# Editing a minibinder against a Pseudovibrio cupin domain

A surface built mostly from loops poses a mixed chemical problem: nonpolar side chains lie among exposed backbone groups and charges, and a binder must cover the former without stranding the latter. Here that surface belongs to a ChrR-like cupin domain-containing protein from Pseudovibrio, and the binder is a 68-residue minibinder. All structures and changes in binding are computed, and none has been checked by experiment.

Target sequence: MFKSALKAISAATLIALSTAAFAGGDEDHMTQLKDIEWTQFGNTPLHLSVLWGDRETGPYGMYLKIPGGFHVGEHGHTNTYYAVTIQGQWEHTRAGKKEVLPVGSFVMQPGEEYHDDACVGPKDCILLVVQNGKGDVLLPQ

Starting binder: MSEKEKEFKSPLEAMLLLEKYPDDPEARKLFEERLKEAEELAKTDPEYAERYKRTAEFMKKAKEELEQ

Predicted complex (target, then binder):
Amino acid sequence: MFKSALKAISAATLIALSTAAFAGGDEDHMTQLKDIEWTQFGNTPLHLSVLWGDRETGPYGMYLKIPGGFHVGEHGHTNTYYAVTIQGQWEHTRAGKKEVLPVGSFVMQPGEEYHDDACVGPKDCILLVVQNGKGDVLLPQ
Amino acid sequence: MSEKEKEFKSPLEAMLLLEKYPDDPEARKLFEERLKEAEELAKTDPEYAERYKRTAEFMKKAKEELEQ
């Protein structure tokens, strides 16, 4: 009539740790393009996925998606960006020169210089974008 | 010299300002002006009409989502 085992230590803690260990996310070091988690950039059709760093505060890298046929319009950034076309036909215009930039193309876009972008389509454009500082948008006055 | 006079100038600007200031008459006016410009160019531009049509469609969708 007595007693009872003290061996009923909960396994729930171990299960919780195991579940947390299987959770993937933004800190994965290897991610296939099809598995990228896209976030809408504000009230725009642009989407992005930060691959490393923190776009709001400092150096970062991201994928940027421009839907096929979308014309972004003139804008700039505080910091220089470096970009490579990963998918689609990226049209980039700076300093009066328009270029269509297929997969593998590279651009260094100086900070504080207004430029324009479009995706030719019909396929969406995906760019790898890297900045050595925070991301932002400067608008023409 | 720019060849963009009368062309669609900055859908990005119009959309970002409308999000930031959704009740501001100036932000709404700018958005409607950029949308109208895209719609006009979709009818008249001999080279990029489809681009401007698609751009107007994207702007309308983004505005609808903002107003949800």

Each round edits the incumbent, the best binder so far, and is compared with it.

## 1. Y48Q and A62L

The binder's loop residue Y48 hydrogen-bonds to target K98, while A62, in helix 4, grazes target N43. Together the edits are predicted to impair binding severely and are discarded. No reliable pose emerges, so lost reach at 48 cannot be distinguished from crowding at 62.

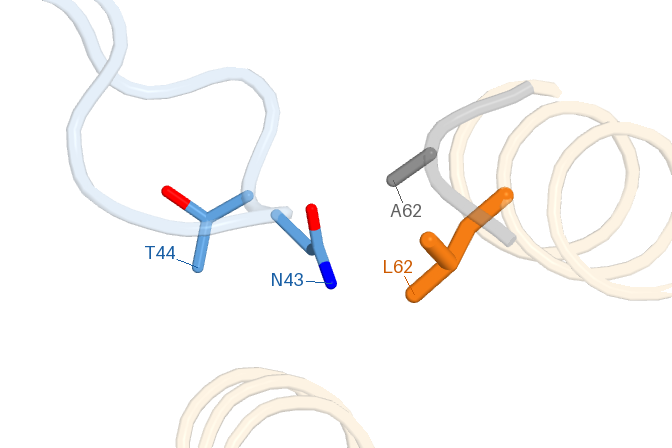
A62L near target N43 and T44, with the old side chain gray, the new one orange and target residues blue. Dashes in these pictures mark polar contacts in a single prediction; some don't hold up in repeat predictions, and the text doesn't count them.

## 2. P11I

P11, in binder helix 2, rests against target F70 and V72. The isoleucine variant ranks far lower and is dropped. Its placement is uncertain; proline's backbone restraint may help this particular sequence, but no contacts are available to support that idea.

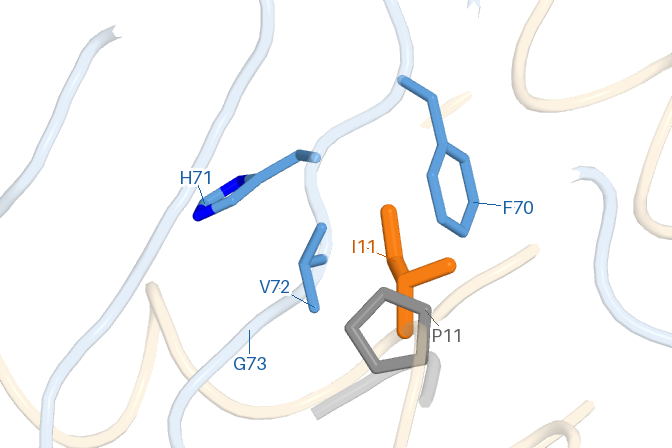
P11I beside target F70, H71, V72 and G73.

## 3. E13R and M15R

In helix 2, binder E13 touches target L139, and M15 lies across target T44, P45 and F70. Predicted affinity falls sharply, and neither arginine is kept. The model settles on no dependable pose. Placing a charge on the largely nonpolar patch beneath position 15 is a plausible cost, although E13R may also contribute.

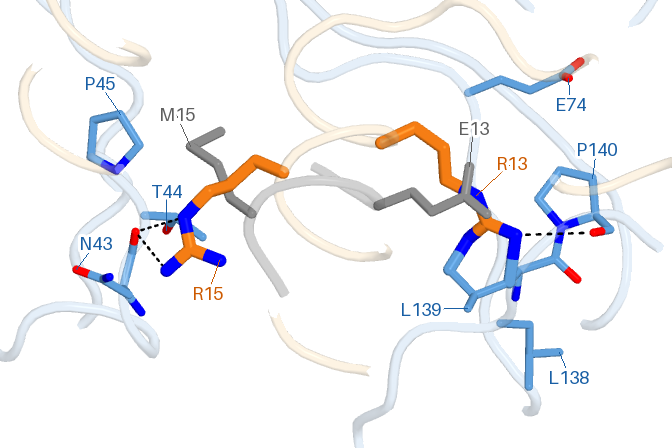
M15R and E13R with target residues including T44, P45 and L139.

## 4. S10D

S10, in the binder loop preceding helix 2, contacts target G73 and hydrogen-bonds to the backbone of target E74. Aspartate is strongly disfavored by the calculation, so serine stays. Without a trustworthy pose, one can only infer that a carboxylate suits this spot poorly: it cannot donate a hydrogen bond and would sit near an acidic residue.

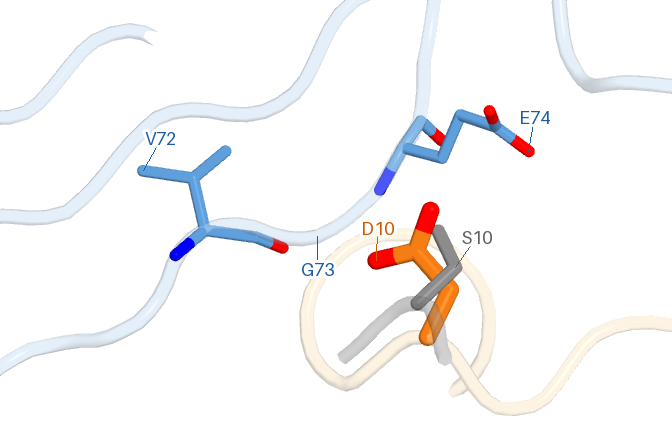
S10D next to target V72, G73 and E74.

## 5. M15Y

Binder M15 covers target T44, P45 and F70. With tyrosine, the modelled interface improves, and the variant becomes the incumbent.

Y15 retains those contacts, adds packing against target N43 and hydrogen-bonds to it through the binder backbone. The broad ring probably covers this patch more fully. Elsewhere, binder R54 gains a hydrogen bond to the backbone of target G68, while binder L16 and L66 release target T44 and N43, respectively.

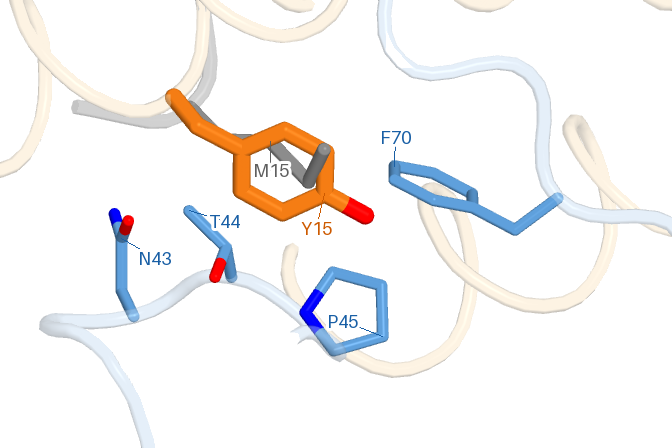
M15Y against target N43, T44, P45 and F70, with the old binder superposed on the new pose.

## 6. K20Y and T55I

Binder K20, in helix 2, has no persistent target contact. T55, in helix 4, hydrogen-bonds to the backbone of target G69 and H71 and touches F70. The pair ranks much lower and is rejected. No convincing complex forms in the model. Isoleucine lacks threonine's hydroxyl, which is the likelier problem, but the edits are not separated.

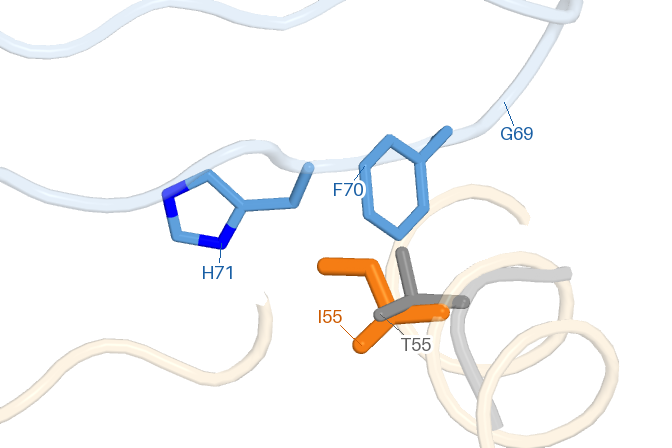
T55I near target G69, F70 and H71, with the variant superposed on the earlier design's pose.

## 7. R51M, F58L and K60R

All three positions lie in binder helix 4. R51 contacts target H71 and A118 and forms a salt bridge with E91, but sits near the positive K98. F58 meets target P45, P67 and F70, and K60 makes no lasting contact. The combination is predicted to improve binding and is carried forward.

M51 lies against target G69, H71 and A118; L58 keeps the phenylalanine's partners; R60 stays clear of the target. Binder Y48 now packs against and hydrogen-bonds to target E91, and Y52 reaches target H71, while R54 loses its bond to target G68. Relief of charge repulsion may outweigh the lost salt bridge, though no single edit can be credited.

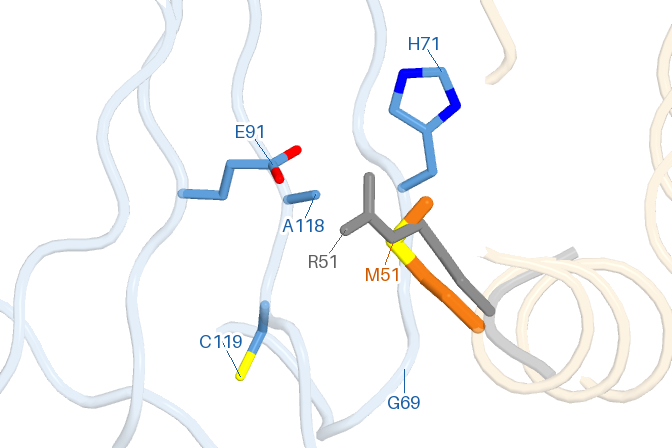
R51M among target G69, H71, E91, A118 and C119.

## 8. P11I, Y15M and M51A

In the incumbent, P11 only brushes target H71, V72 and G73. Binder Y15 spans target N43, T44, P45 and F70, and M51 meets target G69, H71 and A118. The modelled interface deteriorates greatly, and the incumbent stands. The variant cannot be placed with confidence; shrinking side chains on both helices may remove too much packing at once.

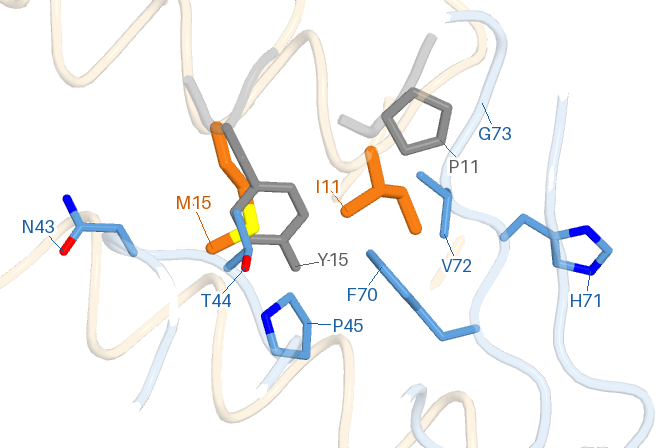
Y15M and P11I with target N43 to P45 and F70 to G73.

## 9. F8K and K63L

F8, in a binder loop, leans on target E74, whereas K63, in helix 4, has no stable partner on the target. Predicted affinity rises, and both edits enter the incumbent.

K8 scarcely reaches target E74, and L63 makes no regular contact, so the contacts do not explain the gain. Lysine near an acidic residue, or leucine's effect on the binder's fold, could contribute.

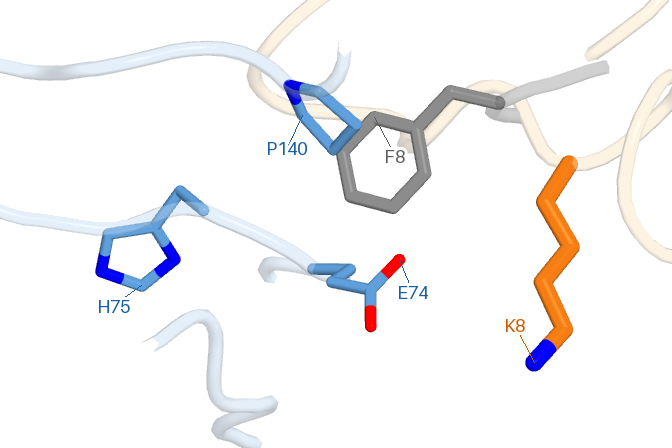
F8K near target E74, H75 and P140.

## 10. Y15S

Binder Y15 lies over target N43, T44, P45 and F70. Serine is predicted to impair binding greatly and is not adopted. No pose is well defined. Serine retains a hydroxyl but little bulk, suggesting that this patch needs a large side chain to cover it.

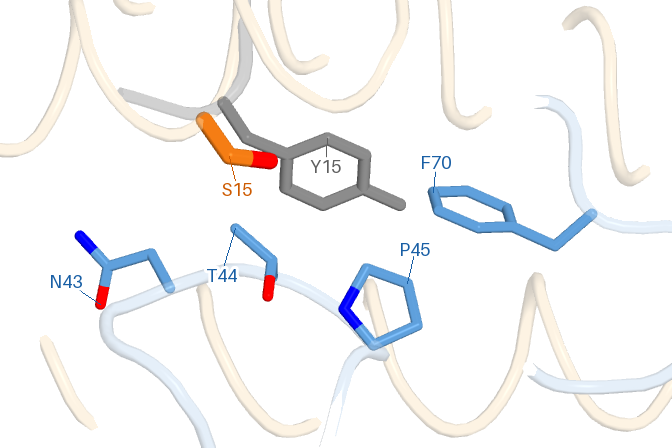
Y15S facing target N43, T44, P45 and F70.

## 11. L12E

L12, in binder helix 2, packs against target V72 and H75 and shares a backbone-to-backbone hydrogen bond with V72. The glutamate variant ranks far lower and is set aside.

The binder adopts a different pose, with E12 contacting target P122, K123 and D124 despite the like charge of D124. The original site probably cannot accommodate a buried carboxylate.

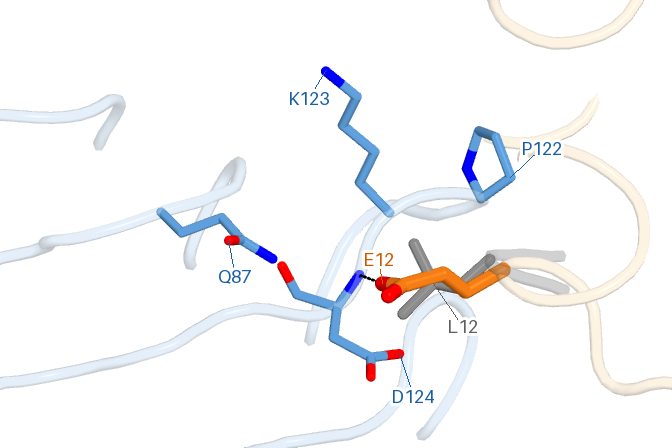
L12E with target Q87, P122, K123 and D124, the old binder being superposed on the new pose.

## 12. L12N and Y48N

Binder L12 is seated on target V72 and H75. Y48 now touches target E91 and V120, hydrogen-bonding to E91. The calculation strongly disfavors the two asparagines, and neither is retained.

N12 preserves the backbone bond to target V72 and contacts T44, F70 and V72, but leaves H75. N48 loses steady contact altogether. Binder T55 also gives up a backbone-to-backbone bond with target G69, and L58 leaves target P67. Both asparagines may be too small and polar, though their effects cannot be apportioned.

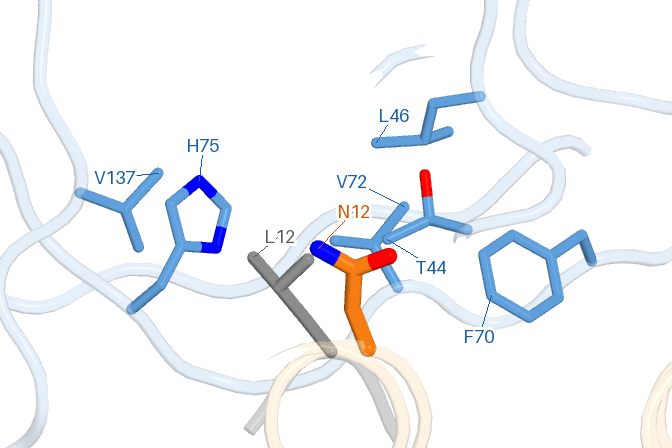
L12N among target residues including T44, F70, V72 and H75.

## 13. K8R and P11I

Binder K8 makes marginal contact with target E74, and P11 now sits on target F70, H71 and V72. Predicted affinity is essentially unchanged, and the incumbent is kept.

R8 has no steady partner, while I11 holds target F70 and H71 but not V72. Binder K9, L12 and E13 gain contacts with target P140, V137 and Y114, respectively. Proline is thus not indispensable: the contrast with round 2 may reflect the edits accumulated since, or compensation by K8R.

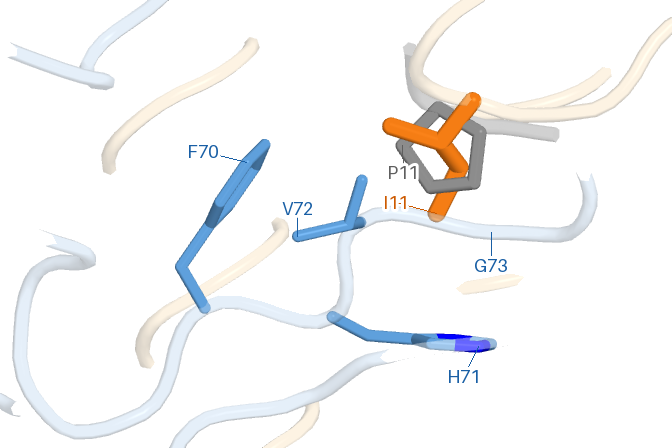
P11I alongside target F70, H71, V72 and G73.

## 14. M51A and R54K

In the current complex, binder M51 contacts target G69, H71 and V120, and R54, also in helix 4, touches target G69. The modelled interface deteriorates markedly, so both edits are dropped.

A51 and K54 each reach only target G69. Binder T55 loses its backbone-to-backbone bond with G69, although L17 picks up target L139. The packing lost with methionine is the more evident cost, but R54K may share responsibility.

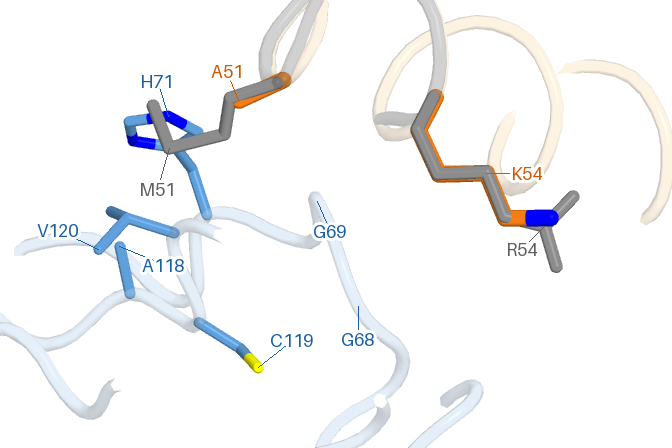
M51A and R54K with target residues including G69, H71 and V120.

## 15. S10A

The side chain of binder S10 hydrogen-bonds to the backbone of target E74, and the residue also touches G73. Alanine ranks lower and is not carried forward.

A10 packs against target G73 and E74 without the hydrogen bond, and binder L16 gains target L139. Together with the larger setback for aspartate, this suggests a preference for a small, neutral hydrogen-bond donor.

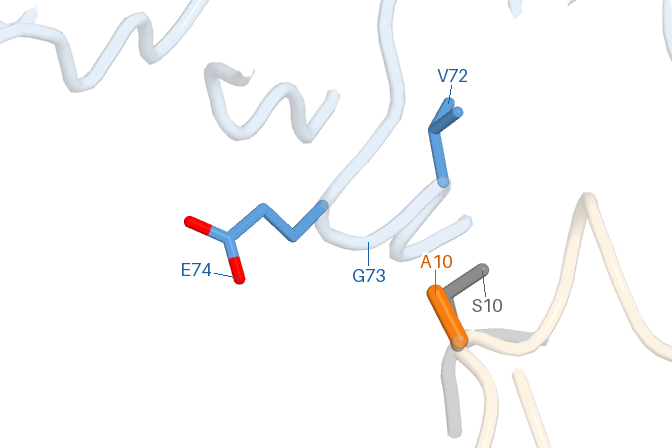
S10A beside target V72, G73 and E74.

## 16. Y15M and R54F

Binder Y15 covers target N43, T44, P45 and F70, while R54 rests on target G69. Predicted affinity falls, leaving the incumbent in place.

M15 keeps the backbone hydrogen bond to target N43 but no longer packs against it, so that bond does not require tyrosine. F54 touches target G68 and G69, yet binder M51 loses G69 and T55 loses its backbone-to-backbone bond there. New contacts with target Y114 and V137 evidently do not compensate. Reduced coverage at 15 agrees with round 5, although R54F is not tested alone.

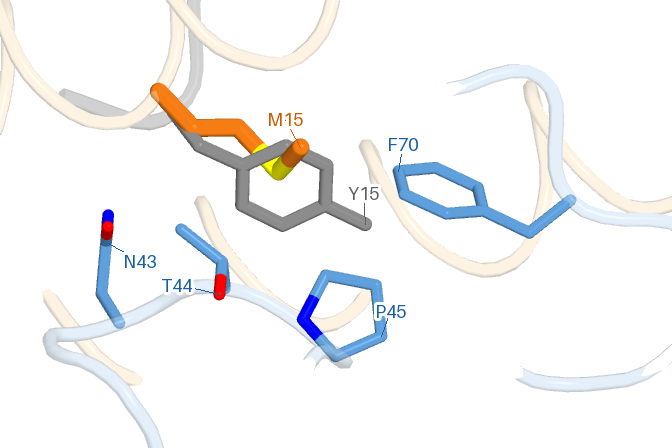
Y15M over target N43, T44, P45 and F70.

## 17. M51H

Binder M51 fits against target G69, H71 and V120. Histidine is disfavored by the calculation, and methionine remains.

H51 keeps target G69 and H71 but misses V120. Binder P11 leaves target F70 and T55 loses its backbone-to-backbone bond with target G69, despite added contacts near the target's C-terminus. A rigid, polar ring probably fits here less well than a flexible, nonpolar chain.

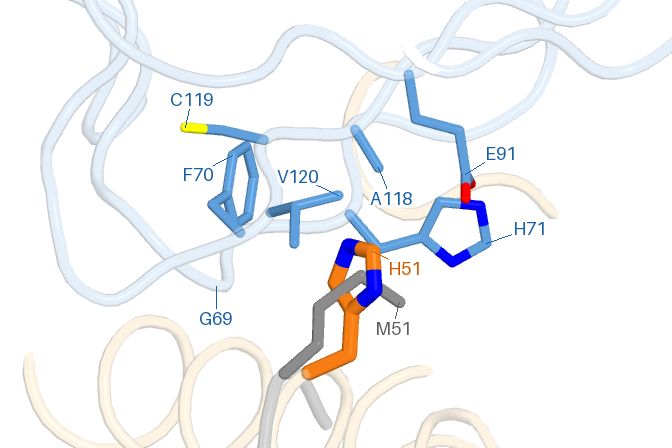
M51H among target residues including G69, H71, E91 and V120.

## The final design and what the target favors

The best design is the incumbent from round 9, carrying F8K, M15Y, R51M, F58L, K60R and K63L. It ranks far higher than the start, and its interface is predicted with confidence.

Final binder: MSEKEKEKKSPLEAYLLLEKYPDDPEARKLFEERLKEAEELAKTDPEYAEMYKRTAELMRKALEELEQ

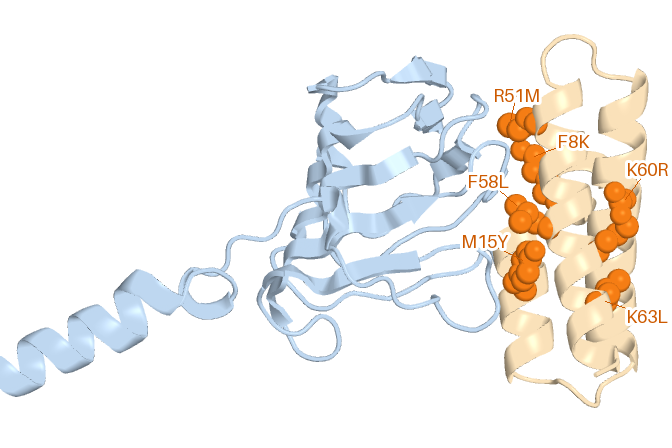
The final complex, with the target pale blue, the binder pale orange and side chains that differ from the start shown as orange spheres.

The predictions favor a binder that grips the target loop from G69 to H75 with both hydrogen bonds and nonpolar packing. They support serine at binder position 10 for the target's E74 backbone, leucine at 12 for V72 and H75, a large aromatic at 15 for N43 to P45 and F70, and methionine at 51 for G69, H71 and V120.

Binder Y48, bonded to target E91, and T55, bonded to the target's G69 and H71 backbone, also appear worth keeping, though they are changed only alongside other edits. Leucine suffices at 58 against target P45, P67 and F70, while tolerance of isoleucine at 11 depends on context.

The calculations argue against acidic residues at 10 or 12, a small side chain at 15 and histidine at 51. Less directly, they discourage arginine at 15 and alanine at 51. Extra peripheral contacts do not appear to repay the loss of these central ones.